# Nanobody mutations against a Flavobacteriia RelE/ParE family toxin

The target was a RelE/ParE family toxin from a type II toxin-antitoxin system of Flavobacteriia. The site was a largely helical surface beside a strand, with hydrophobic side chains bordered by charged and polar ones.

Target sequence: MKSFSIRVLKSAVADLDEAYEYYTDINPKLGERFIKIVNATINDLKKYPYYQIRYDSFRMKVINKFPYVIHYTLDEKKQIVFIYGIRNSYQNPKKYPKV

Starting nanobody (VHH), numbered sequentially rather than by an antibody scheme: QVQLVESGGGLVQAGGSLRLSCAASGADVFIFTYTWFRQAPGKEREFVAAVRTIDGSTTYLPSVKGRFTISRDNAKNTVYLQMSSLKPEDTAVYYCGGRPGFSLRPNEERGYWGQGTQVTVSS

Modelled complex:
Amino acid sequence: MKSFSIRVLKSAVADLDEAYEYYTDINPKLGERFIKIVNATINDLKKYPYYQIRYDSFRMKVINKFPYVIHYTLDEKKQIVFIYGIRNSYQNPKKYPKV
Amino acid sequence: QVQLVESGGGLVQAGGSLRLSCAASGADVFIFTYTWFRQAPGKEREFVAAVRTIDGSTTYLPSVKGRFTISRDNAKNTVYLQMSSLKPEDTAVYYCGGRPGFSLRPNEERGYWGQGTQVTVSS
Repeated sequence: MKSFSIRVLKSAVADLDEAYEYYTDINPKLGERFIKIVNATINDLKKYPYYQIRYDSFRMKVINKFPYVIHYTLDEKKQIVFIYGIRNSYQNPKKYPKV
Repeated sequence: QVQLVESGGGLVQAGGSLRLSCAASGADVFIFTYTWFRQAPGKEREFVAAVRTIDGSTTYLPSVKGRFTISRDNAKNTVYLQMSSLKPEDTAVYYCGGRPGFSLRPNEERGYWGQGTQVTVSS
């Protein structure tokens, strides 16, 4: 089965940098654990990105054991997952990523 | 588990060039920082250059900036170190290293690295 390619937008890179710094400041091993689980979640999306659309054209994938969610869109034709944000689960929906 | 395999080392005259390669395989390489370190006999391991996979950002040891270029081939999961204007003081075993994440910490000993490849620069 053909896997999707991943494209991480600048906004999502900034989100990841912020979250990583937050956890690493608490404990370097916690920062490592966060990134390992994010990597695993992205690998899952490469294989199966067809989670339910939640708002506009965005889909959401929870990051296990951390209060963060991947916000992404899917181009089925080109087989690309576009990751727009990695946001705290309690974030105000008005602040969610837009296309 | 990530495995890293270096190649491209050798003997070169001062002023010459070499291109080192580092092939990565295994899980969790998507959000990853690749690093080149070097170690000369009797010296501590020294940071040389790093590149983040997520956005291609790079950093360099000041003494190699402008002479060395780190780059990544996304399709091959391979990192390169293009070395030019080589000097005898660049003689060392060069190690490809890496860790999950974004942070580039000098002398970071956590993570993965390969067996090393010898670079010898003669006068």

In the starting model, the binder's CDR1 set Phe30 against target Ile6, Val8 and Ile42, and Ile31 against target Ile35, Val38 and Asn39. In CDR2, Ile54 met target Val8 and Val13, while Arg52 paired with target Asp17. In CDR3, Phe102 lay against target Leu16, Asp17, Tyr20 and Ile35, and Arg110 paired with target Glu32.

Every structure and outcome here came from computational prediction, with nothing measured in an assay.

## 1. D28L/G101F/S103R

D28L/G101F/S103R, placed in the starting design, shifted predicted binding very unfavorably. Binder Asp28 had only grazed target Asn43, and Gly101 target Ile35, while Ser103 rested on target Tyr20. The variant had no reliable binding pose. Larger side chains may have crowded CDR3, but no single mutation could be blamed.

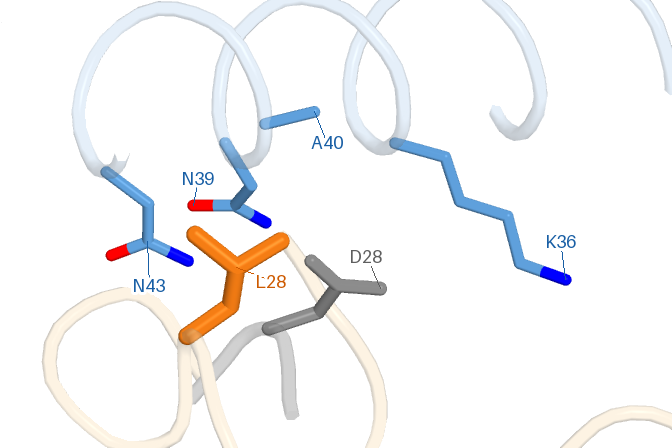
D28L overlaid on the earlier pose near target Lys36, Asn39 and Asn43, with the old side chain gray, the new one orange and target residues blue. The close-ups each come from a single predicted structure, whose polar contacts are dashed; the text goes by what most predictions agree on, which may be fewer bonds.

## 2. I54R

Under I54R, predicted binding was severely impaired. Binder Ile54 had nestled against target Val8 and Val13, and with arginine the model could not place the nanobody confidently. A long, charged side chain was probably a poor match for this greasy patch.

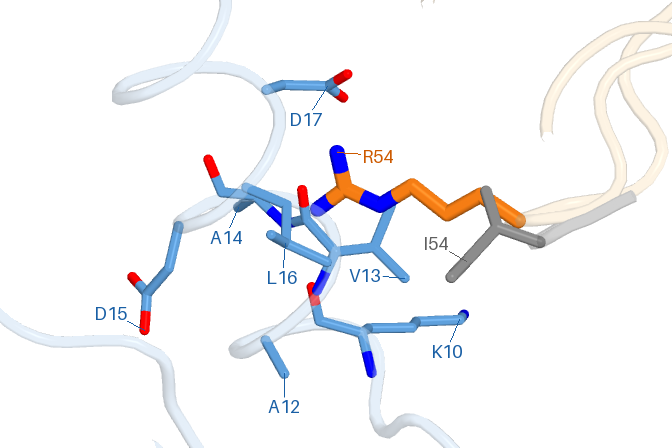
I54R overlaid on the earlier pose near target Lys10, Val13, Leu16 and Asp17.

## 3. I31V/R99G/R110Y

The I31V/R99G/R110Y variant was predicted to bind about as strongly as the starting design, which was retained. Binder Val31 kept target Ile35 and the backbone hydrogen bond to Asn39, exchanging Val38 for Leu16. Gly99 gave up faint contacts with target Tyr20 and Glu32. Tyr110 replaced the salt bridge to target Glu32 with packing against that residue and Pro28. The bridge was thus dispensable in this combination, perhaps because gains and losses canceled.

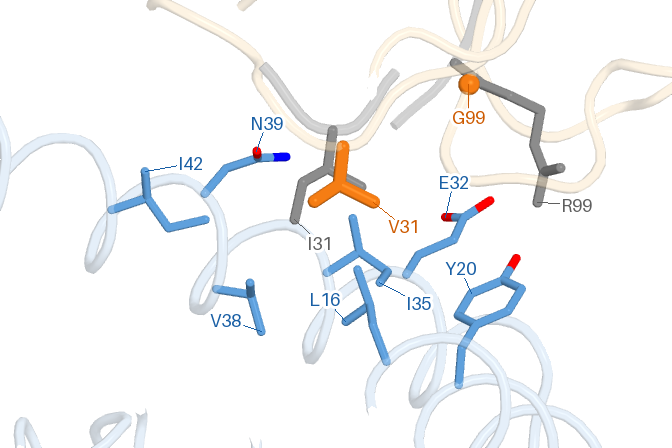
I31V and R99G with target Leu16, Tyr20, Glu32, Ile35, Val38 and Asn39.

## 4. N107D

N107D was likely a wash for predicted binding and was not adopted. Neither asparagine nor aspartate at this CDR3 position made lasting contact with the target, which may explain why the added charge mattered little. Binder Ile31 picked up target Leu16 without evident benefit.

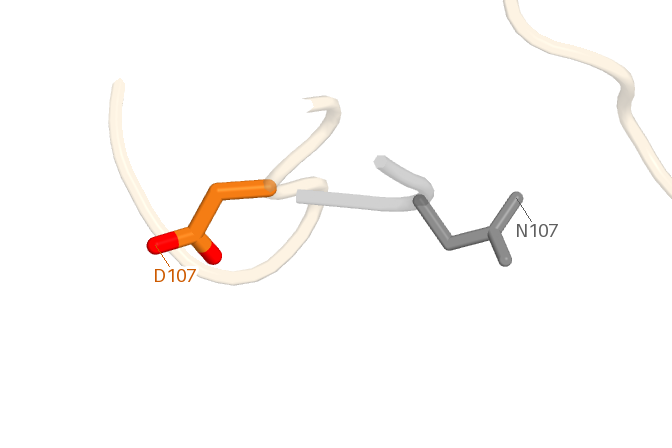
N107D with the old binder overlaid on the new pose and no target residue close enough to draw.

## 5. D28Y/F30W/R110K

Bearing D28Y/F30W/R110K, the binder was predicted to bind less strongly, and its placement became uncertain. Binder Phe30 had fitted against target Ile6, Val8 and Ile42, where tryptophan may have been too bulky. Tyr28 also added bulk to CDR1, and Lys110 altered the partner of target Glu32, so the cause remained open.

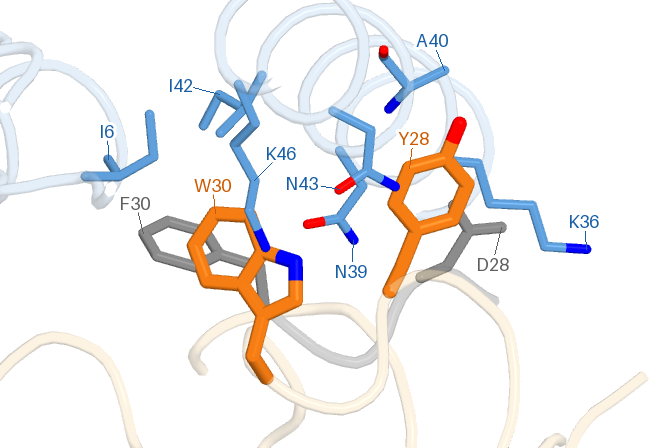
F30W and D28Y overlaid on the earlier pose near target Ile6, Asn39, Ile42 and Asn43.

## 6. I31P/F102L/R105P

Following I31P/F102L/R105P, the modelled complex showed impaired binding and no dependable pose. Binder Ile31 had hydrogen-bonded through its backbone to target Asn39, and proline, which lacks an amide hydrogen and restricts the backbone, could have disrupted that. Leu102 also changed the packing at target Leu16 and Tyr20, while Pro105 replaced an arginine that just brushed target Thr24. Their effects could not be separated.

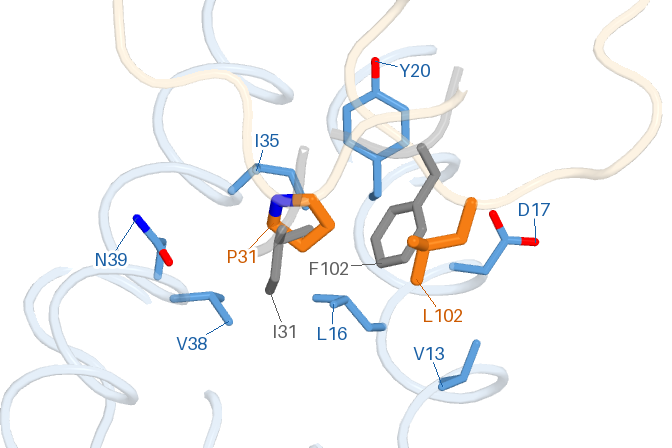
F102L and I31P with target Leu16, Tyr20, Ile35, Val38 and Asn39.

## 7. D55Y

D55Y, introduced into the starting design, moved predicted binding sharply for the worse. Binder Asp55 had only skimmed target Val13, yet the tyrosine variant had no trustworthy pose. So light a contact did not explain the loss; the aspartate may have helped shape the CDR2 turn.

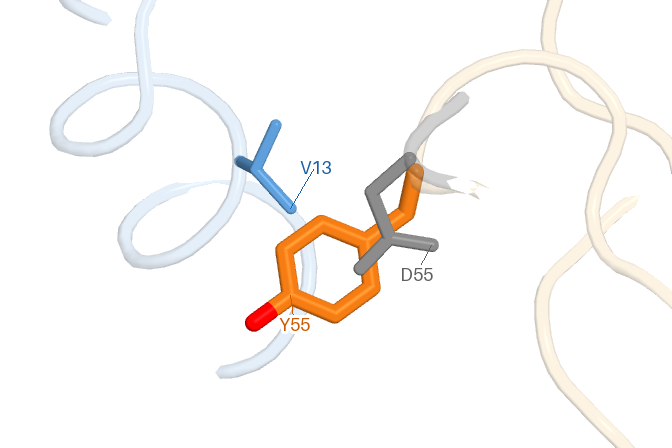
D55Y overlaid on the earlier pose beside target Val13.

## 8. F102L/N107D/G111Y

With F102L/N107D/G111Y, predicted binding was greatly improved, and this became the best design so far. Binder Leu102 kept target Leu16, Tyr20 and Ile35 but no longer pressed on Asp17. Binder Ile31 and Ile54 both gained target Leu16, and Pro100 gained target Lys36. Positions 107 and 111 had no stable target contact before or after.

The smaller leucine plausibly let the loops close around target Leu16. It was not tested alone, however, and had also appeared in the weaker variant 6, so the credit belonged to the combination.

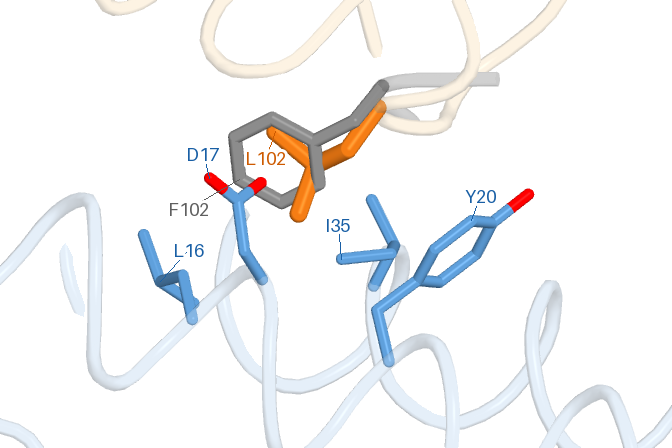
F102L with target Leu16, Asp17, Tyr20 and Ile35.

## 9. F30Y

The F30Y variant was computed to bind less strongly than the best design so far. Binder Tyr30 kept target Ile6 and Ile42 and hydrogen-bonded to Lys46, but lost Val8. Binder Asp28 also lost its backbone hydrogen bond to target Asn39, and Arg110 its salt bridge to target Glu32. The hydroxyl may have drawn the ring away from its hydrophobic seat, at a cost the new bond did not repay.

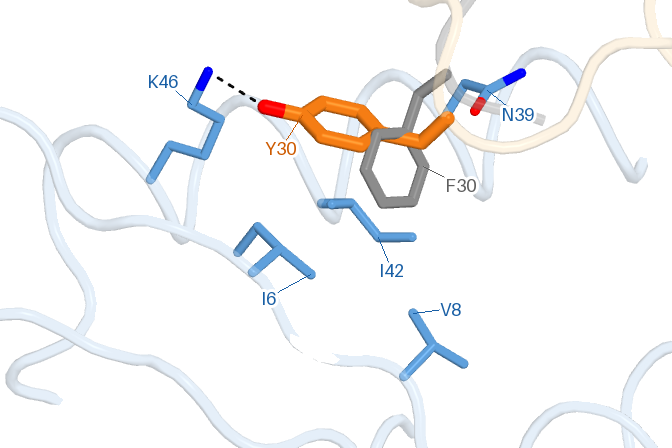
F30Y with target Ile6, Val8, Ile42 and Lys46.

## 10. I31P/I54V/R110Y

I31P/I54V/R110Y was likely a major setback for predicted binding, and no convincing pose emerged. Binder Ile31 and Ile54 had shared target Leu16, while Arg110 had engaged target Lys29 and Glu32, so all three loops were disturbed. Proline at 31 again accompanied a loss, consistent with a need for the backbone bond to target Asn39.

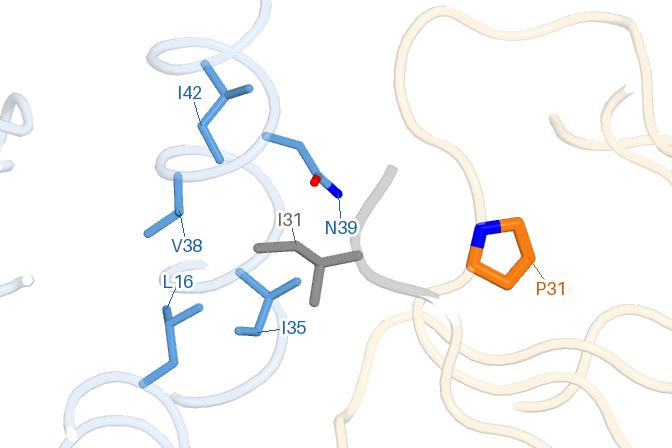
I31P overlaid on the earlier pose near target Leu16, Ile35, Val38 and Asn39.

## 11. L102F/E108G/Y111G

Carrying L102F/E108G/Y111G, the binder was expected to bind far less strongly. Binder Phe102 returned to target Asp17, while Ile31 and Ile54 both lost target Leu16 and Asp28 lost its bond to target Asn39. Positions 108 and 111 stayed clear of the target. This undid much of the packing gained in variant 8 and supported a preference for leucine, although the glycines could also have loosened CDR3.

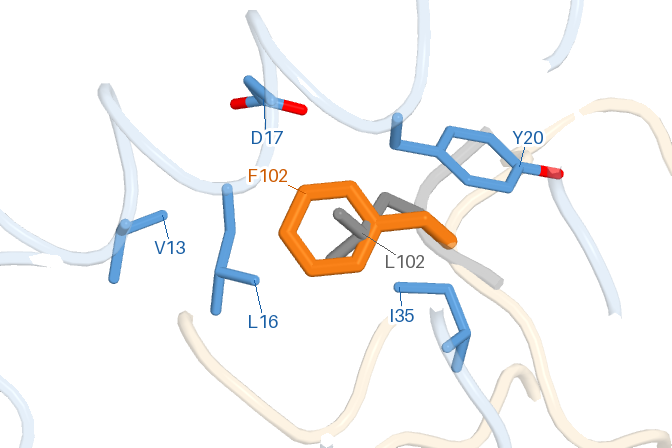
L102F with target Leu16, Asp17, Tyr20 and Ile35.

## 12. I54V/P100L/L102F

After I54V/P100L/L102F, the complex showed heavily impaired binding in the prediction. Binder Val54 lost target Leu16, and Phe102 gained target Asp17 but lost Tyr20 and Ile35. Leu100 traded target Lys36 for Glu32 and Ile35, adding a backbone hydrogen bond to Tyr20. CDR3 appeared to have rearranged, and its new contacts did not make up for those lost.

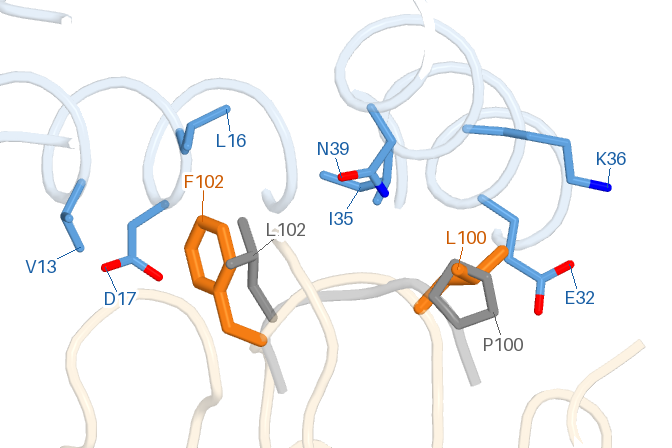
L102F and P100L with target Leu16, Asp17, Glu32, Ile35 and Lys36.

## 13. I54V

I54V, placed alone in the best design so far, shifted predicted binding unfavorably. Binder Val54 still touched target Val8 and Val13 but fell short of Leu16, suggesting that isoleucine's extra carbon mattered. Farther away, binder Asp28 lost its bond to target Asn39, and Tyr111 hydrogen-bonded to target Glu32 as the Arg110 salt bridge disappeared.

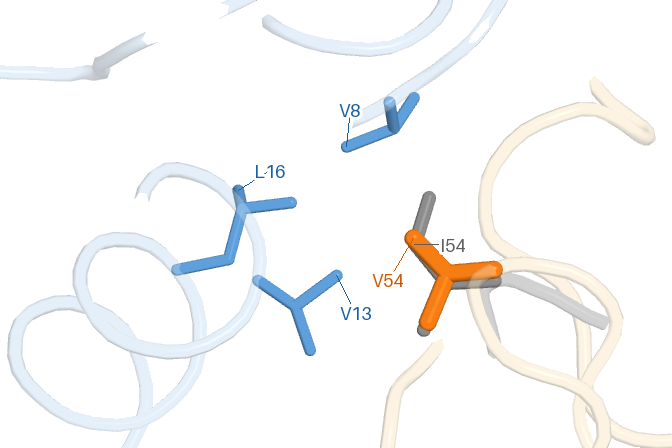
I54V with target Val8, Val13 and Leu16.

## 14. R52N

Under R52N, computed binding was badly impaired. Binder Arg52 had formed a salt bridge with target Asp17, whereas the short, neutral asparagine made no lasting contact. Binder Ile54 also lost target Leu16, Pro100 lost Lys36, and Leu102 lost Tyr20. The charge pair probably helped hold the surrounding packing in register.

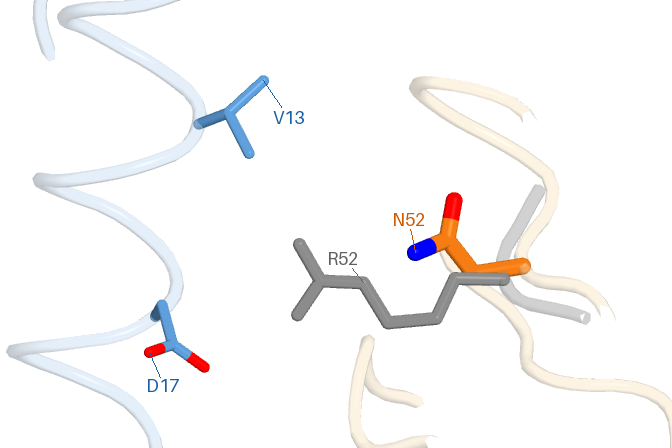
R52N with target Val13 and Asp17.

## 15. D28G/I31L/L102F

The D28G/I31L/L102F variant was predicted to bind much less strongly than the best design so far, and could not be placed with confidence. Binder Asp28 had engaged target Lys36 and Asn39, while Ile31 and Leu102 shared target Leu16 and Ile35. Reshaping both hydrophobic residues while making CDR1 more flexible may have spoiled their joint fit.

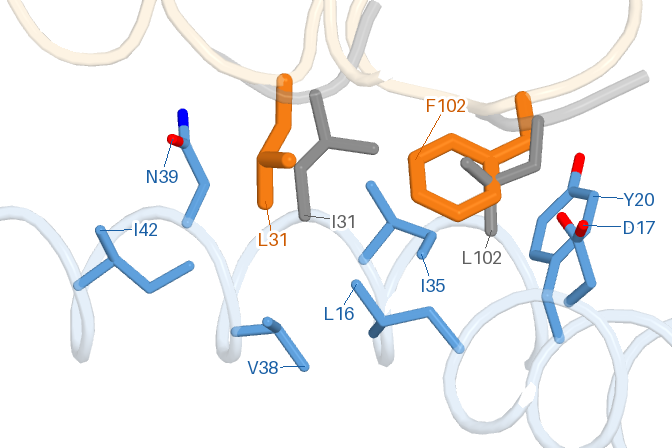
I31L and L102F with target Leu16, Tyr20, Ile35 and Val38.

## 16. G101S

G101S was likely an improvement in predicted binding and became the best design so far. Binder Gly101 had been in marginal contact with target Tyr20 and Ile35, whereas Ser101 hydrogen-bonded to Tyr20, with no other contact gained or lost. Serine seemed small enough to add a polar bond without displacing its neighbors, and may also have steadied the loop.

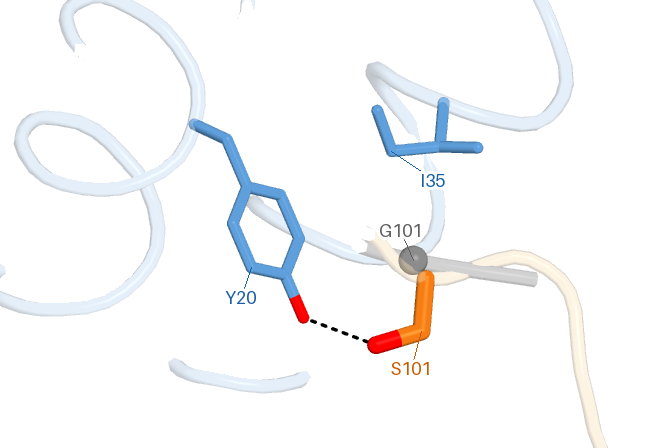
G101S with target Tyr20 and Ile35.

## 17. D28Y/D55N/P100T

With D28Y/D55N/P100T, the binder was modelled as binding far more weakly, with no credible pose. By this stage, binder Asp28 bonded through its backbone to target Asn39, Asp55 rested against target Val13, and Pro100 lay on target Ile35 and Lys36. Removing negative charges or proline's rigidity could have unsettled the loops, but neither was isolated.

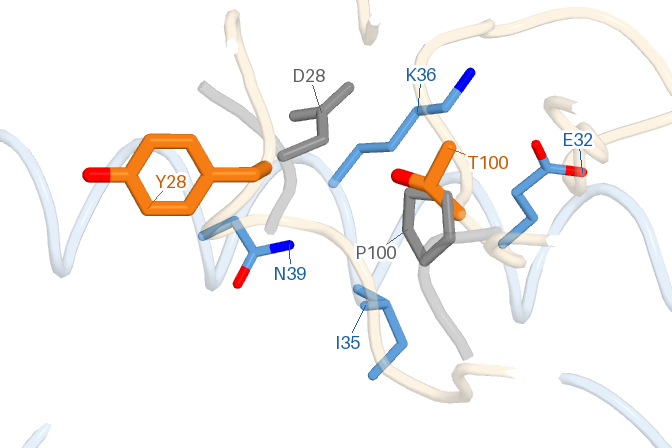
D28Y and P100T overlaid on the earlier pose near target Glu32, Ile35, Lys36 and Asn39.

## 18. D28P

Following D28P, the complex showed reduced predicted binding. Binder Pro28 still touched target Asn39 but lost the backbone hydrogen bond. Neighboring Ala27 lost its own to target Asn43, Phe30 exchanged target Val8 for Lys46, and Pro100 lost target Ile35. Proline probably bent CDR1 out of alignment with the target helix.

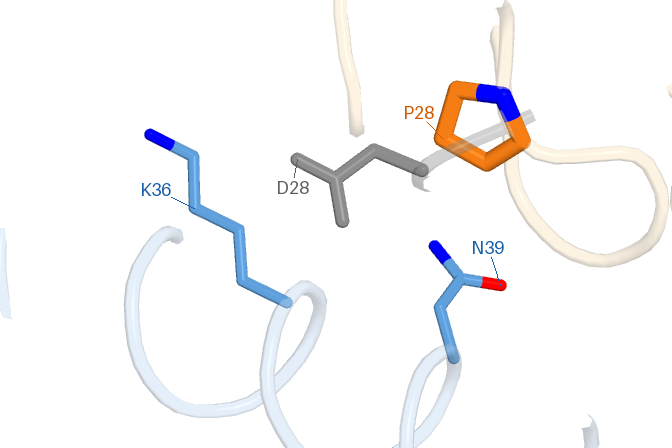
D28P with target Lys36 and Asn39.

## 19. D28M/D55N/S103G

D28M/D55N/S103G, placed in the best design so far, shifted predicted binding very unfavorably and left the pose unresolved. The mutations affected binder Asp28 at target Asn39, Asp55 at target Val13, and Ser103, by then only grazing target Tyr20. Both aspartates had also been replaced in variant 17, hinting that at least one mattered, though these contacts did not show why.

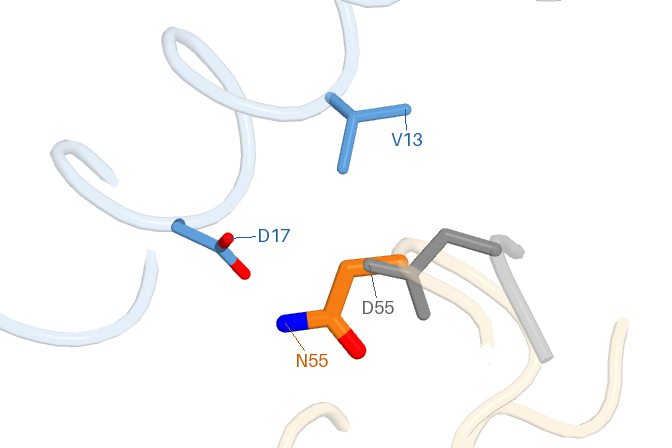
D55N overlaid on the earlier pose near target Val13 and Asp17.

## The final design and what this target wants

The best design overall was variant 16, carrying G101S/F102L/N107D/G111Y. It had a confidently modelled interface and was predicted to bind far better than the start.

Final sequence: QVQLVESGGGLVQAGGSLRLSCAASGADVFIFTYTWFRQAPGKEREFVAAVRTIDGSTTYLPSVKGRFTISRDNAKNTVYLQMSSLKPEDTAVYYCGGRPSLSLRPDEERYYWGQGTQVTVSS

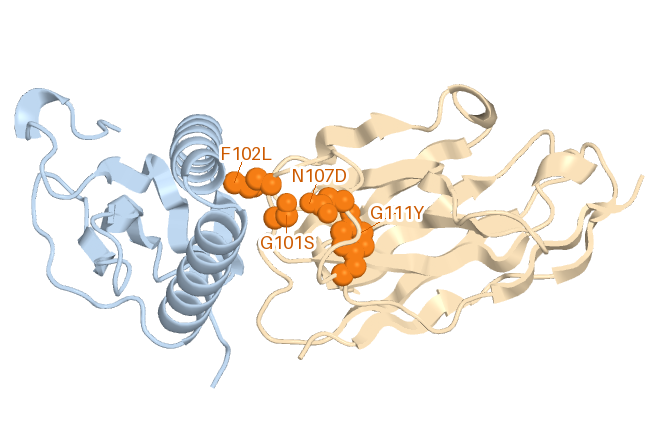
The final complex, with the target pale blue, the binder pale orange and side chains that differ from the start as orange spheres.

The predictions favored closely fitted hydrophobic side chains, with binder Ile31, Ile54 and Leu102 converging on target Leu16, and Phe30 covering target Ile6, Val8 and Ile42. Isoleucine at 54 and phenylalanine at 30 were supported by single mutations. Leucine at 102 was supported only in combinations, and valine at 31 was tolerated in one.

Around that core, the models favored binder Arg52 opposite target Asp17, a small hydrogen-bonding Ser101 at target Tyr20, and a CDR1 backbone able to bond to target Asn39 and Asn43. The salt bridge from binder Arg110 to target Glu32 looked more negotiable, and Asp107 and Tyr111 had no steady target contact.

The predictions argued against proline at binder positions 28 and 31, a larger or more polar ring at 30, a charged or shorter side chain at 54, and loss of Arg52. They also favored keeping binder Asp28 and Asp55, since every variant that replaced either one fared worse.